# Side-chain changes in a nanobody against NapD

The target is the chaperone NapD from Ferrimonas: MTEHICSLVVNTQPENRLAVAASLNELPGVSVELNDPSGKMVVLLTHTHQDAQVECIDHIKGLQGVGATSLIYHQKISND

The starting binder is a nanobody (VHH) of 120 residues: DVQLVESGGGLVQAGGSLRLSCAASGFTFSDYNMYWGRQAPGKGREWVSDIGKSGSVSYYASSVKGRFTISRDNAKNTLYLQMNNLKPEDTALYYCVKSGNVRKNELSVWGQGTQVTVSS

Predicted structure:
């Protein structure tokens, strides 16, 4: 079985960072790894299928309060 | 030990409905994303749907969107898949899956599956 792992930088305004983090934490496969007071967040995504991960990234880009997003890293791991 | 026990499969005619259940034990259910996978005869494993820890956000494969609904009851440690308007191409062994945790080097865990057979 394959795991798709990527990290994103998610930029928010500082005043929105807690609300955005709460929204991110509701998404399947998403973990907020760093929540800087500047509003910059590092977000880890783990999914078992590429389509689920793409849908999740698109969802993140559309969240209220989310500005720019940048992919840092993508890795595919087989569990078999 | 993590255990995932699926039930609710069976033989159903096209257009029919089934509700799958997955009883989970051996881990803190509410701490993990969950999903359903399936494997049709002669095909690889296919992602069907996943759901976040609280149950408020779910994603679906395009082939099932609008027909299937994933849900969870964290008080009962149970994952569900409501399948409506079933088609012969939905015939598969359906698996309940506990997501892994990359930070803890935890792999995802699959149940034994429950068979769904849709006749035309």
């Amino acid at each position: 079985m394959t795991e798709h792992i990527c990290s994103l930088v998610v930029n928010t305004q500082p005043e929105n960072r807690l609300a955005v983090a709460a929204s991110l934490n509701e998404l399947p496969g998403v973990s907020v790894e760093l929540n800087d007071p500047s509003g910059k967040m590092v977000v880890l995504l783990t999914h078992t299928h590429q389509d689920a991960q793409v849908e999740c990234i698109d969802h993140i880009k559309g969240l209220q309060g989310v500005g720019a997003t940048s992919l840092i890293y993508h890795q595919k791991i087989s569990n078999d | 030990d993590v255990q995932l026990v699926e039930s609710g499969g069976g033989l159903v005619q096209a257009g029919g409905s089934l509700r799958l259940s997955c009883a989970a034990s051996g881990f803190t259910f509410s701490d993990y994303n969950m999903y359903w996978g399936r494997q049709a005869p002669g095909k690889g494993r296919e992602w069907v749907s996943d759901i976040g820890k609280s149950g408020s956000v779910s994603y679906y494969a395009s082939s099932v969107k609008g027909r299937f609904t994933i849900s969870r009851d964290n008080a009962k440690n149970t994952l569900y898949l409501q399948m409506n308007n079933l088609k012969p191409e939905d015939t598969a062994l359906y698996y309940c899956v506990k997501s892994g945790n990359v930070r803890k080097n935890e792999l995802s865990v699959w149940g034994q599956g429950t068979q769904v057979t849709v006749s035309s």

All structures and binding effects described here are computed predictions, not measurements. Numbering runs sequentially along each chain, without an antibody numbering scheme. Residues of NapD are marked as the target's, and all others belong to the binder.

The site combines the acidic target residues E3, E26, E33 and E55 with the target's loop segments L27 to G29 and T48 to H49. Of the nanobody's three binding loops, CDR1 and CDR2 gather around target P28, while CDR3 reaches target E3, I5, E33, T46 and N79. The framework contributes too: W47 rests on target H49, D51 and A52, K65 pairs with target E55, and W110 meets target M1. Each variant is made from the best design so far, called the baseline, and compared with it.

## D to E at position 31, V to E at 57

D31 has no steady partner, while V57 lies against target E26, L27 and P28. Under this variant, interaction with the target is predicted to be disfavored. No reliable pose emerges, but a carboxylate at 57 could be repelled by target E26.

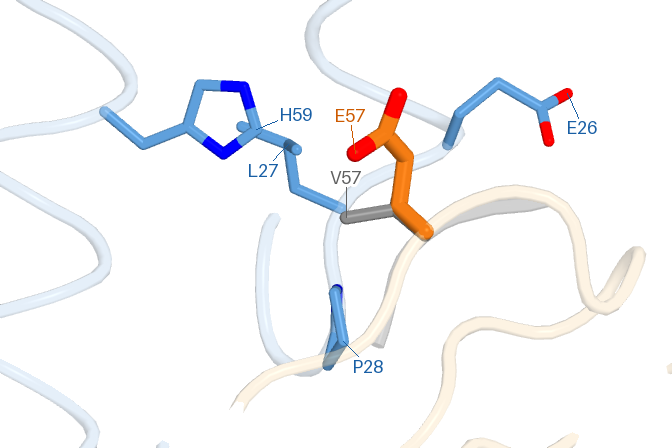
V to E at position 57 near target E26, L27 and P28, with the old side chain gray, the new one orange and target residues blue. In every panel, a dashed line is a polar contact in that particular model; only those that persist from model to model count as bonds in the text.

## S to T at position 54, Y to W at 59, S to H at 108

S54 and S108 hydrogen-bond to target E26 and E3, respectively. Y59 sits against target P28, E55, C56 and H59, hydrogen-bonding to the last. With these changes, predicted affinity moves downward. The binder cannot be placed with confidence; all three side chains grow, which may disturb closely fitted hydrogen bonds.

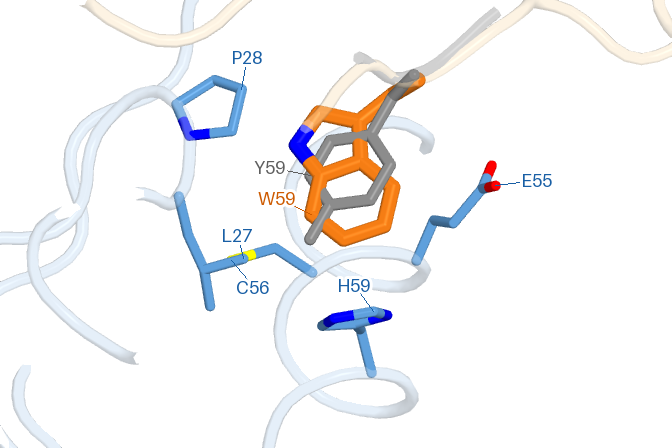
Y to W at position 59, with target P28, E55, C56 and H59.

## S to D at position 54, V to E at 57

S54 and V57 both touch target E26, the serine through a hydrogen bond. The computed outcome for engagement of the target is a loss. The new contacts are uncertain, though charge repulsion is plausible when two carboxylates arrive beside a glutamate.

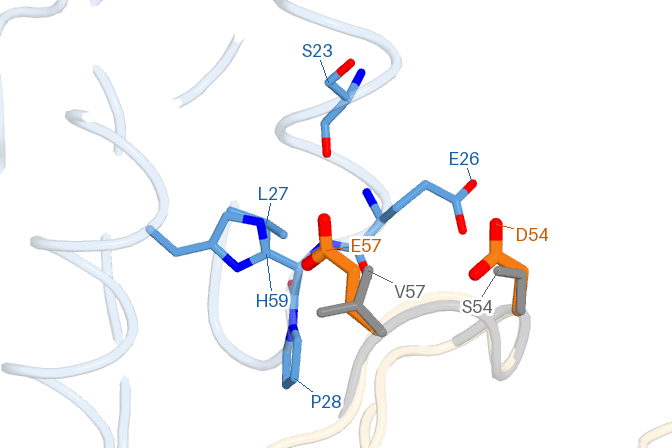
S to D at position 54 and V to E at 57, overlaid on the baseline pose near target E26.

## D to Y at position 50, S to H at 56, Y to S at 59

D50 and Y59 both touch target P28, and S56 hydrogen-bonds to target E26. The predicted effect on binding is unfavorable, and no dependable structure results. Tyrosine may crowd position 50, while serine at 59 would give up the surface that a ring covers.

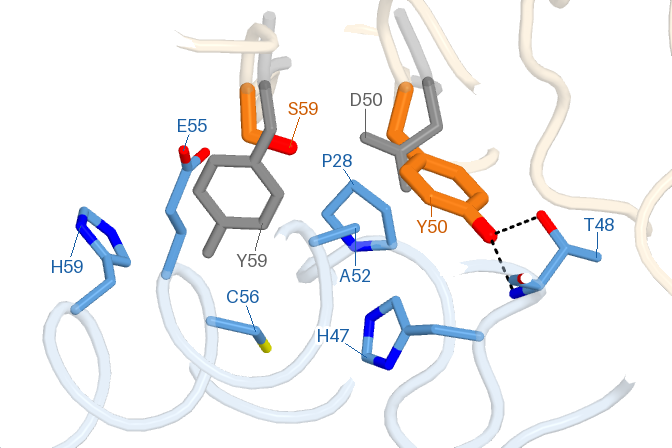
D to Y at position 50 and Y to S at 59, with target P28, E55 and H59.

## D to E at position 31, V to K at 57, L to I at 107

D31 lacks a steady contact, V57 rests on target E26 to P28, and L107 meets target N79. Modelled binding deteriorates against the baseline. The pose is unresolved, so contacts offer no explanation, but a positive charge near target E26 is evidently not enough in this combination.

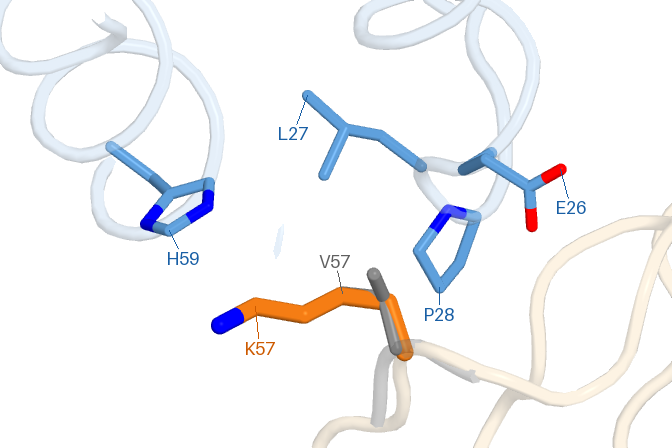
V to K at position 57, with target E26, L27 and P28.

## N to S at position 33, L to R at 107

N33 leans on target P28, and L107 on target N79. Under this variant, interaction is predicted to be favored, and both changes enter the baseline.

S33 keeps its contact with target P28 and adds a hydrogen bond to the backbone of target G29. R107 still touches target N79, and the unchanged Y35 gains a hydrogen bond to the backbone of target T46. Serine's short reach may suit a close approach to the target's loop, although the two changes cannot be credited separately.

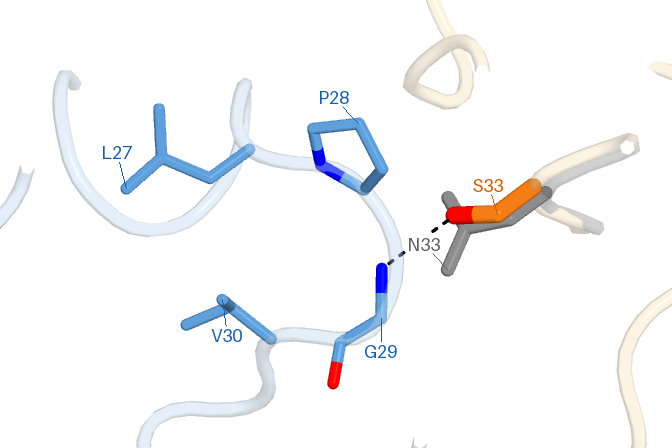
N to S at position 33, with target P28 and G29.

## V to P at position 57, S to G at 99, R to F at 107

V57 contacts target E26 to P28, S99 has no steady partner, and R107 touches target N79. Predicted affinity moves downward.

P57 keeps valine's partners, F107 adds target E3 and I77, and R45 and W110 reach target H49. However, S56 loses its hydrogen bond to target E26, and Y59 trades target C56 for target L27. Proline may constrain CDR2 unhelpfully, at a cost that the added contacts do not repay.

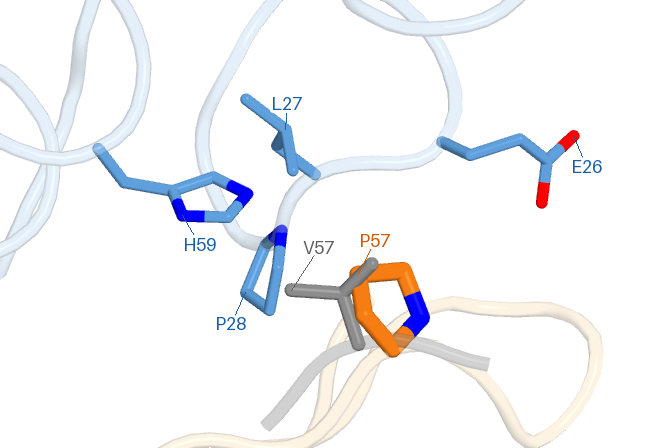
V to P at position 57, with target E26, L27 and P28.

## V to S at position 57, Y to H at 59, R to K at 103

V57 covers target E26 to P28, Y59 spans target P28 and the helix bearing target H59, and R103 forms a salt bridge with target E33. The computed outcome is a large improvement, and this variant becomes the baseline.

S57 rests on target L27 alone, while the binder's H59 and K103 preserve their predecessors' contacts. The additions are in the framework: the backbone of R45 hydrogen-bonds to target H49, W110 touches that same histidine, and W47 reaches target E55. Together, the three smaller side chains may let the nanobody settle closer without sacrificing its polar pairings.

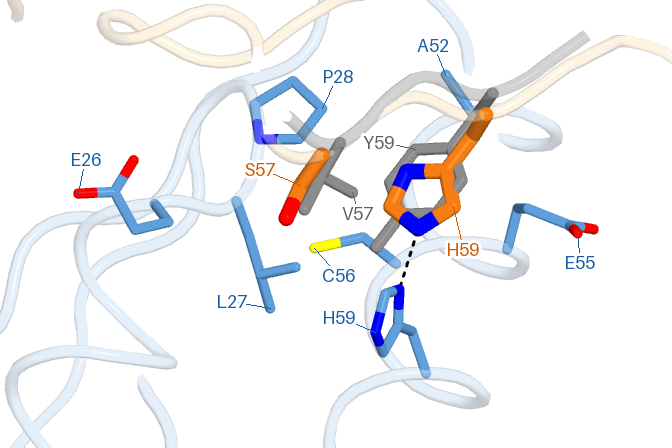
V to S at position 57 and Y to H at 59, with target L27, P28, E55 and H59.

## S to Y at position 33, G to M at 52, S to R at 54

S33 hydrogen-bonds to target G29, G52 grazes target E26 to P28, and S54 hydrogen-bonds to target E26. The predicted effect is strongly unfavorable. No trustworthy pose is found; three bulky replacements probably cannot fit where the binder hugs the target's loop.

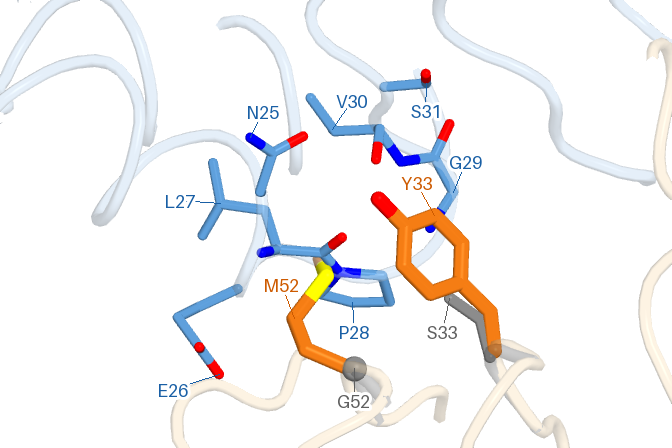
S to Y at position 33 and G to M at 52, overlaid on the baseline pose near target E26 to G29.

## H to Y at position 59, K to R at 103, R to F at 107

The binder's H59 touches target P28, E55, C56 and H59. K103 pairs with target E33, and R107 now only brushes target E3, N79 and D80. Modelled binding deteriorates sharply.

Y59 gains target L27 but loses target C56, and W47 parts from target E55. R103 keeps the salt bridge, and F107 lies against target E3, I77 and N79. Restoring the larger residues at 59 and 103 may undo a closer fit.

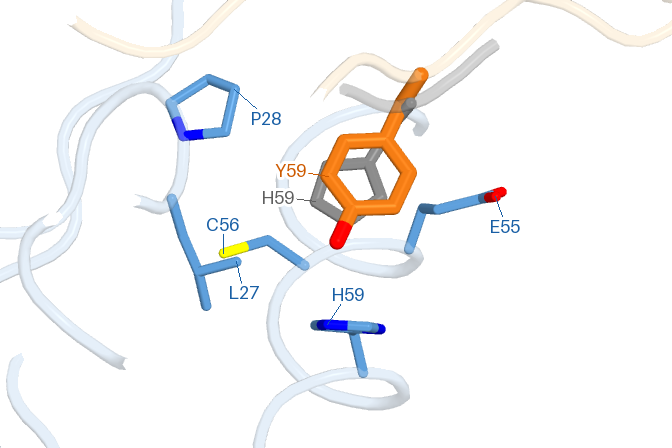
H to Y at position 59, with target L27, P28, E55, C56 and H59.

## Y to F at position 35, S to G at 99, N to L at 105

In this baseline Y35 only skims target T48, and neither S99 nor N105 has a steady target contact. Interaction is predicted to be favored, and all three changes are carried forward.

F35 settles against target T48, perhaps because removing the hydroxyl lets the ring approach. G99 and L105 still make no steady contact. They might influence the shape of CDR3, but the contacts do not reveal their share of the gain.

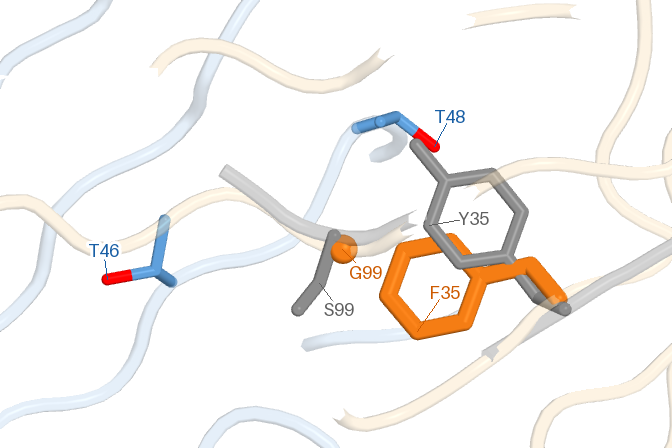
Y to F at position 35 and S to G at 99, with target T46 and T48.

## S to T at position 57, H to Y at 59, K to R at 103

S57 touches target L27, the binder's H59 lies between target P28 and the neighboring helix, and K103 pairs with target E33. Predicted affinity moves far downward.

Y59 and R103 retain the existing partners, T57 adds target P28, and R107 gains a hydrogen bond to target N79. Yet W47 loses target E55 and W110 loses target H49. Even modest added bulk in the loops may lift the framework away.

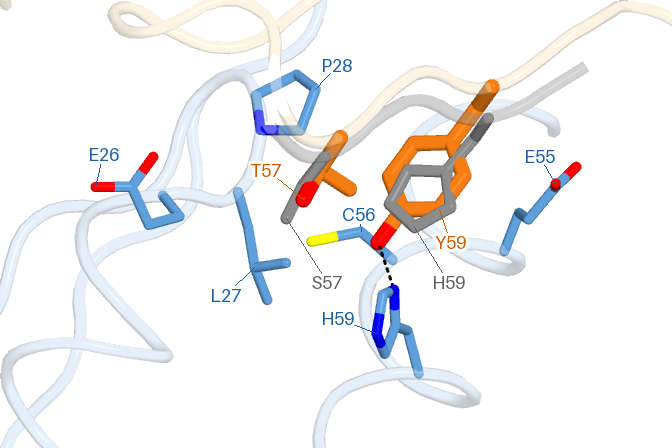
S to T at position 57 and H to Y at 59, with target L27, P28 and H59.

## H to Y at position 59, K to R at 103, R to F at 107, with F35 present

These changes recur on the baseline carrying F35, G99 and L105. The binder's H59 and K103 have the same partners as before, while R107 now rests on target E3 and I77. The computed outcome is a large loss.

Y59 holds only target P28 and E55, giving up the hydrogen bond to target H59. R103 keeps its salt bridge and F107 adds target N79, but W47 again loses target E55, consistent with poorer seating.

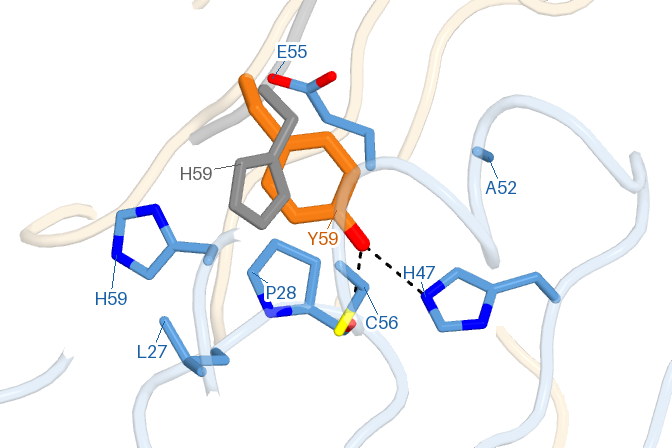
H to Y at position 59, with target P28, A52, E55, C56 and H59.

## D to L at position 50, S to R at 56, K to L at 103

D50 touches target P28, S56 hydrogen-bonds to target E26, and K103 pairs with target E33. The predicted effect is strongly unfavorable, leaving the pose undetermined. Leucine cannot form the salt bridge, and arginine may be too long to replace serine.

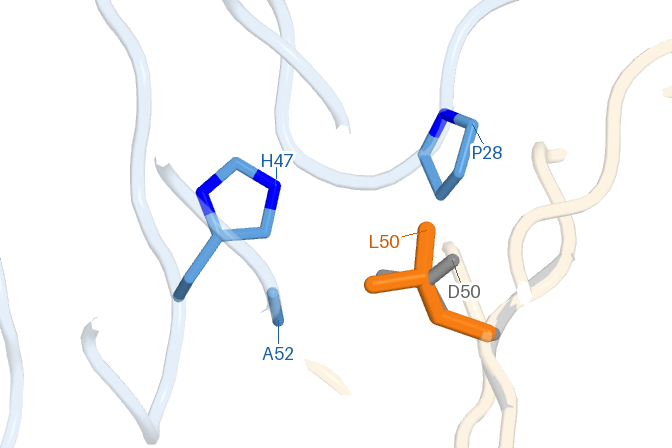
D to L at position 50, overlaid on the baseline pose near target P28, H47 and A52.

## S to W at position 57, R to N at 107, S to R at 108

S57 meets target L27, R107 lies on target E3 and I77, and S108 hydrogen-bonds to target E3 through both backbone and side chain. Modelled binding deteriorates greatly. Without a reliable structure, crowding at 57 and 108 is only a plausible explanation.

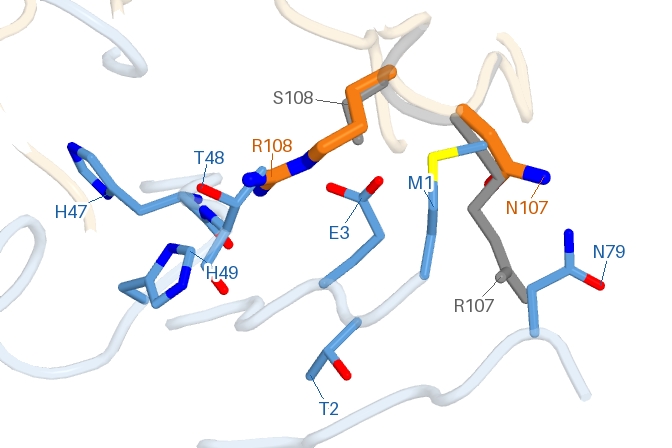
R to N at position 107 and S to R at 108, overlaid on the baseline pose near target E3 and N79.

## D to Q at position 50, G to E at 52, S to E at 108

D50 contacts target P28, G52 lightly touches the same stretch, and S108 holds target E3. Interaction is predicted to be strongly disfavored. The new contacts are unknown, but the glutamates would bring bulk and like charge near target E26 and E3.

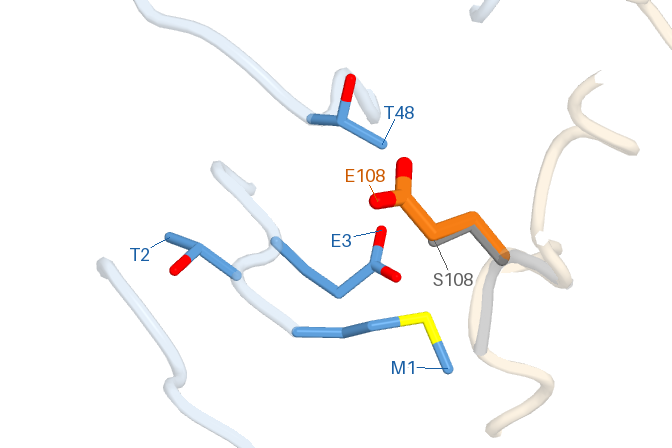
S to E at position 108, overlaid on the baseline pose near target M1 and E3.

## S to H at position 54, S to R at 108

These serines hydrogen-bond to target E26 and E3, respectively. Predicted affinity moves steeply downward, and no convincing pose remains. Although arginine complements glutamate in charge, these positions may need the short reach of a serine hydroxyl.

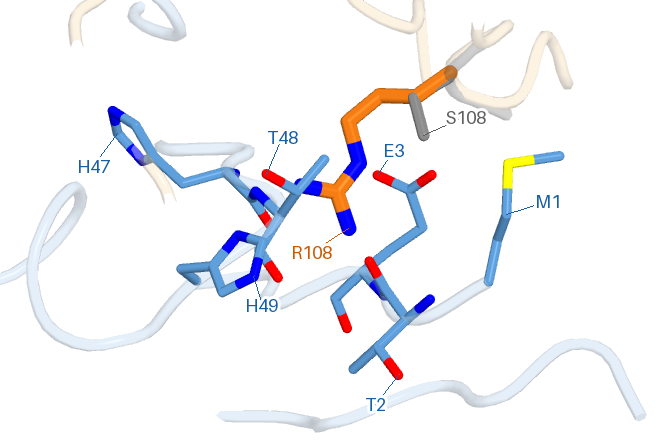
S to R at position 108, overlaid on the baseline pose near target E3, T48 and H49.

## S to R at position 33, R to K at 107, S to E at 108

S33 engages target P28 and G29, while R107 and S108 both contact target E3. The computed outcome is a large loss. The binder's placement is uncertain; arginine may crowd the target's loop, and glutamate may repel target E3.

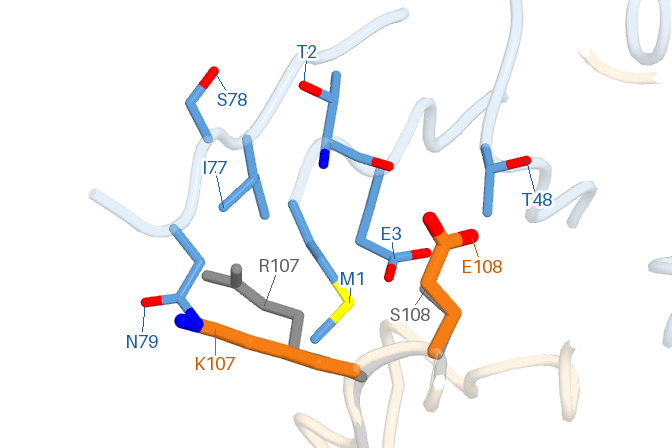
R to K at position 107 and S to E at 108, overlaid on the baseline pose near target E3 and I77.

## I to E at position 51, G to A at 52

I51 has only glancing contact with target P28, as G52 does with target E26 to P28. The predicted effect is strongly unfavorable, with no dependable pose to explain it. This isoleucine usually faces a nanobody's core, where charge is costly, and even a methyl group at 52 may distort or crowd CDR2.

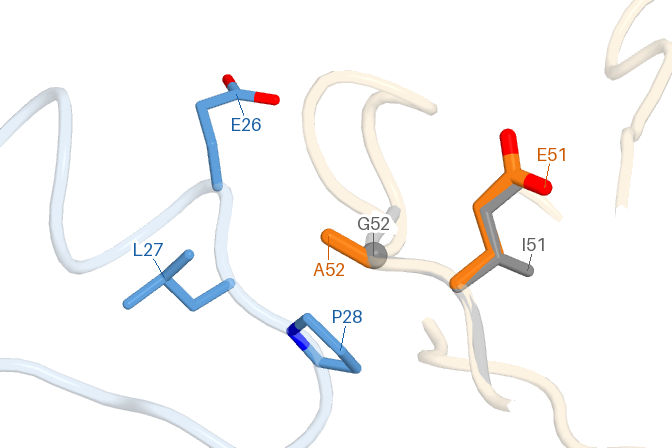
I to E at position 51 and G to A at 52, overlaid on the baseline pose near target E26 to P28.

## The resulting design

The best design carries S33, F35, S57, H59, G99, K103, L105 and R107. It is predicted to bind far better than the starting nanobody, and its interface is modelled with confidence.

Its sequence is: DVQLVESGGGLVQAGGSLRLSCAASGFTFSDYSMFWGRQAPGKGREWVSDIGKSGSSSHYASSVKGRFTISRDNAKNTLYLQMNNLKPEDTALYYCVKGGNVKKLERSVWGQGTQVTVSS

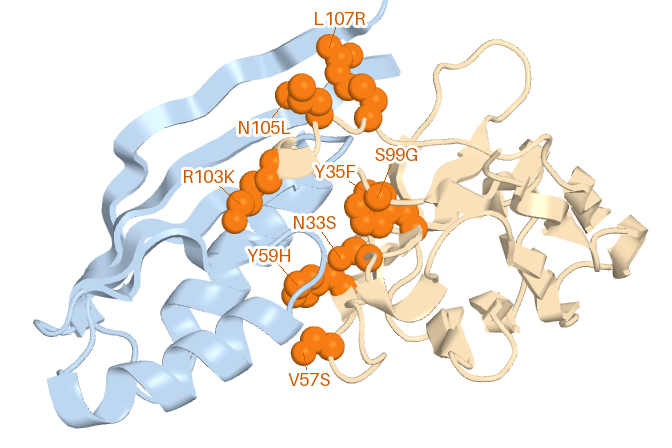
The whole final complex, with the target pale blue, the binder pale orange and side chains that differ from the start as orange spheres.

## What NapD asks of a binder

The predictions favor small residues around target E26 to G29: serine at 33 to bond with the backbone, serines at 54 and 56 to hold the glutamate, glycine at 52 and serine at 57. D50 rests on target P28, and every variant replacing it fares worse. Histidine at 59, against the target's helix, and lysine at 103, paired with target E33, are favored together over tyrosine and arginine.

The favored fit also places aromatic rings on the target: F35 on target T48, W47 on target H49, D51, A52 and E55, and W110 on target M1 and H49. K65 supplies a salt bridge to target E55, and V102 offers a nonpolar surface to target I5, L44 and T46. At target E3, the favored arrangement is a hydrogen-bonding serine at 108 beside arginine at 107.

The predictions disfavor variants with added bulk at 33, 52, 54, 56 or 108, new acidic groups near target E26 or E3, or phenylalanine at 107. Because the changes always come in groups, each single-position preference is an inference. Taken together, they point to compact side chains that keep the polar pairings and leave room for the framework to reach the target.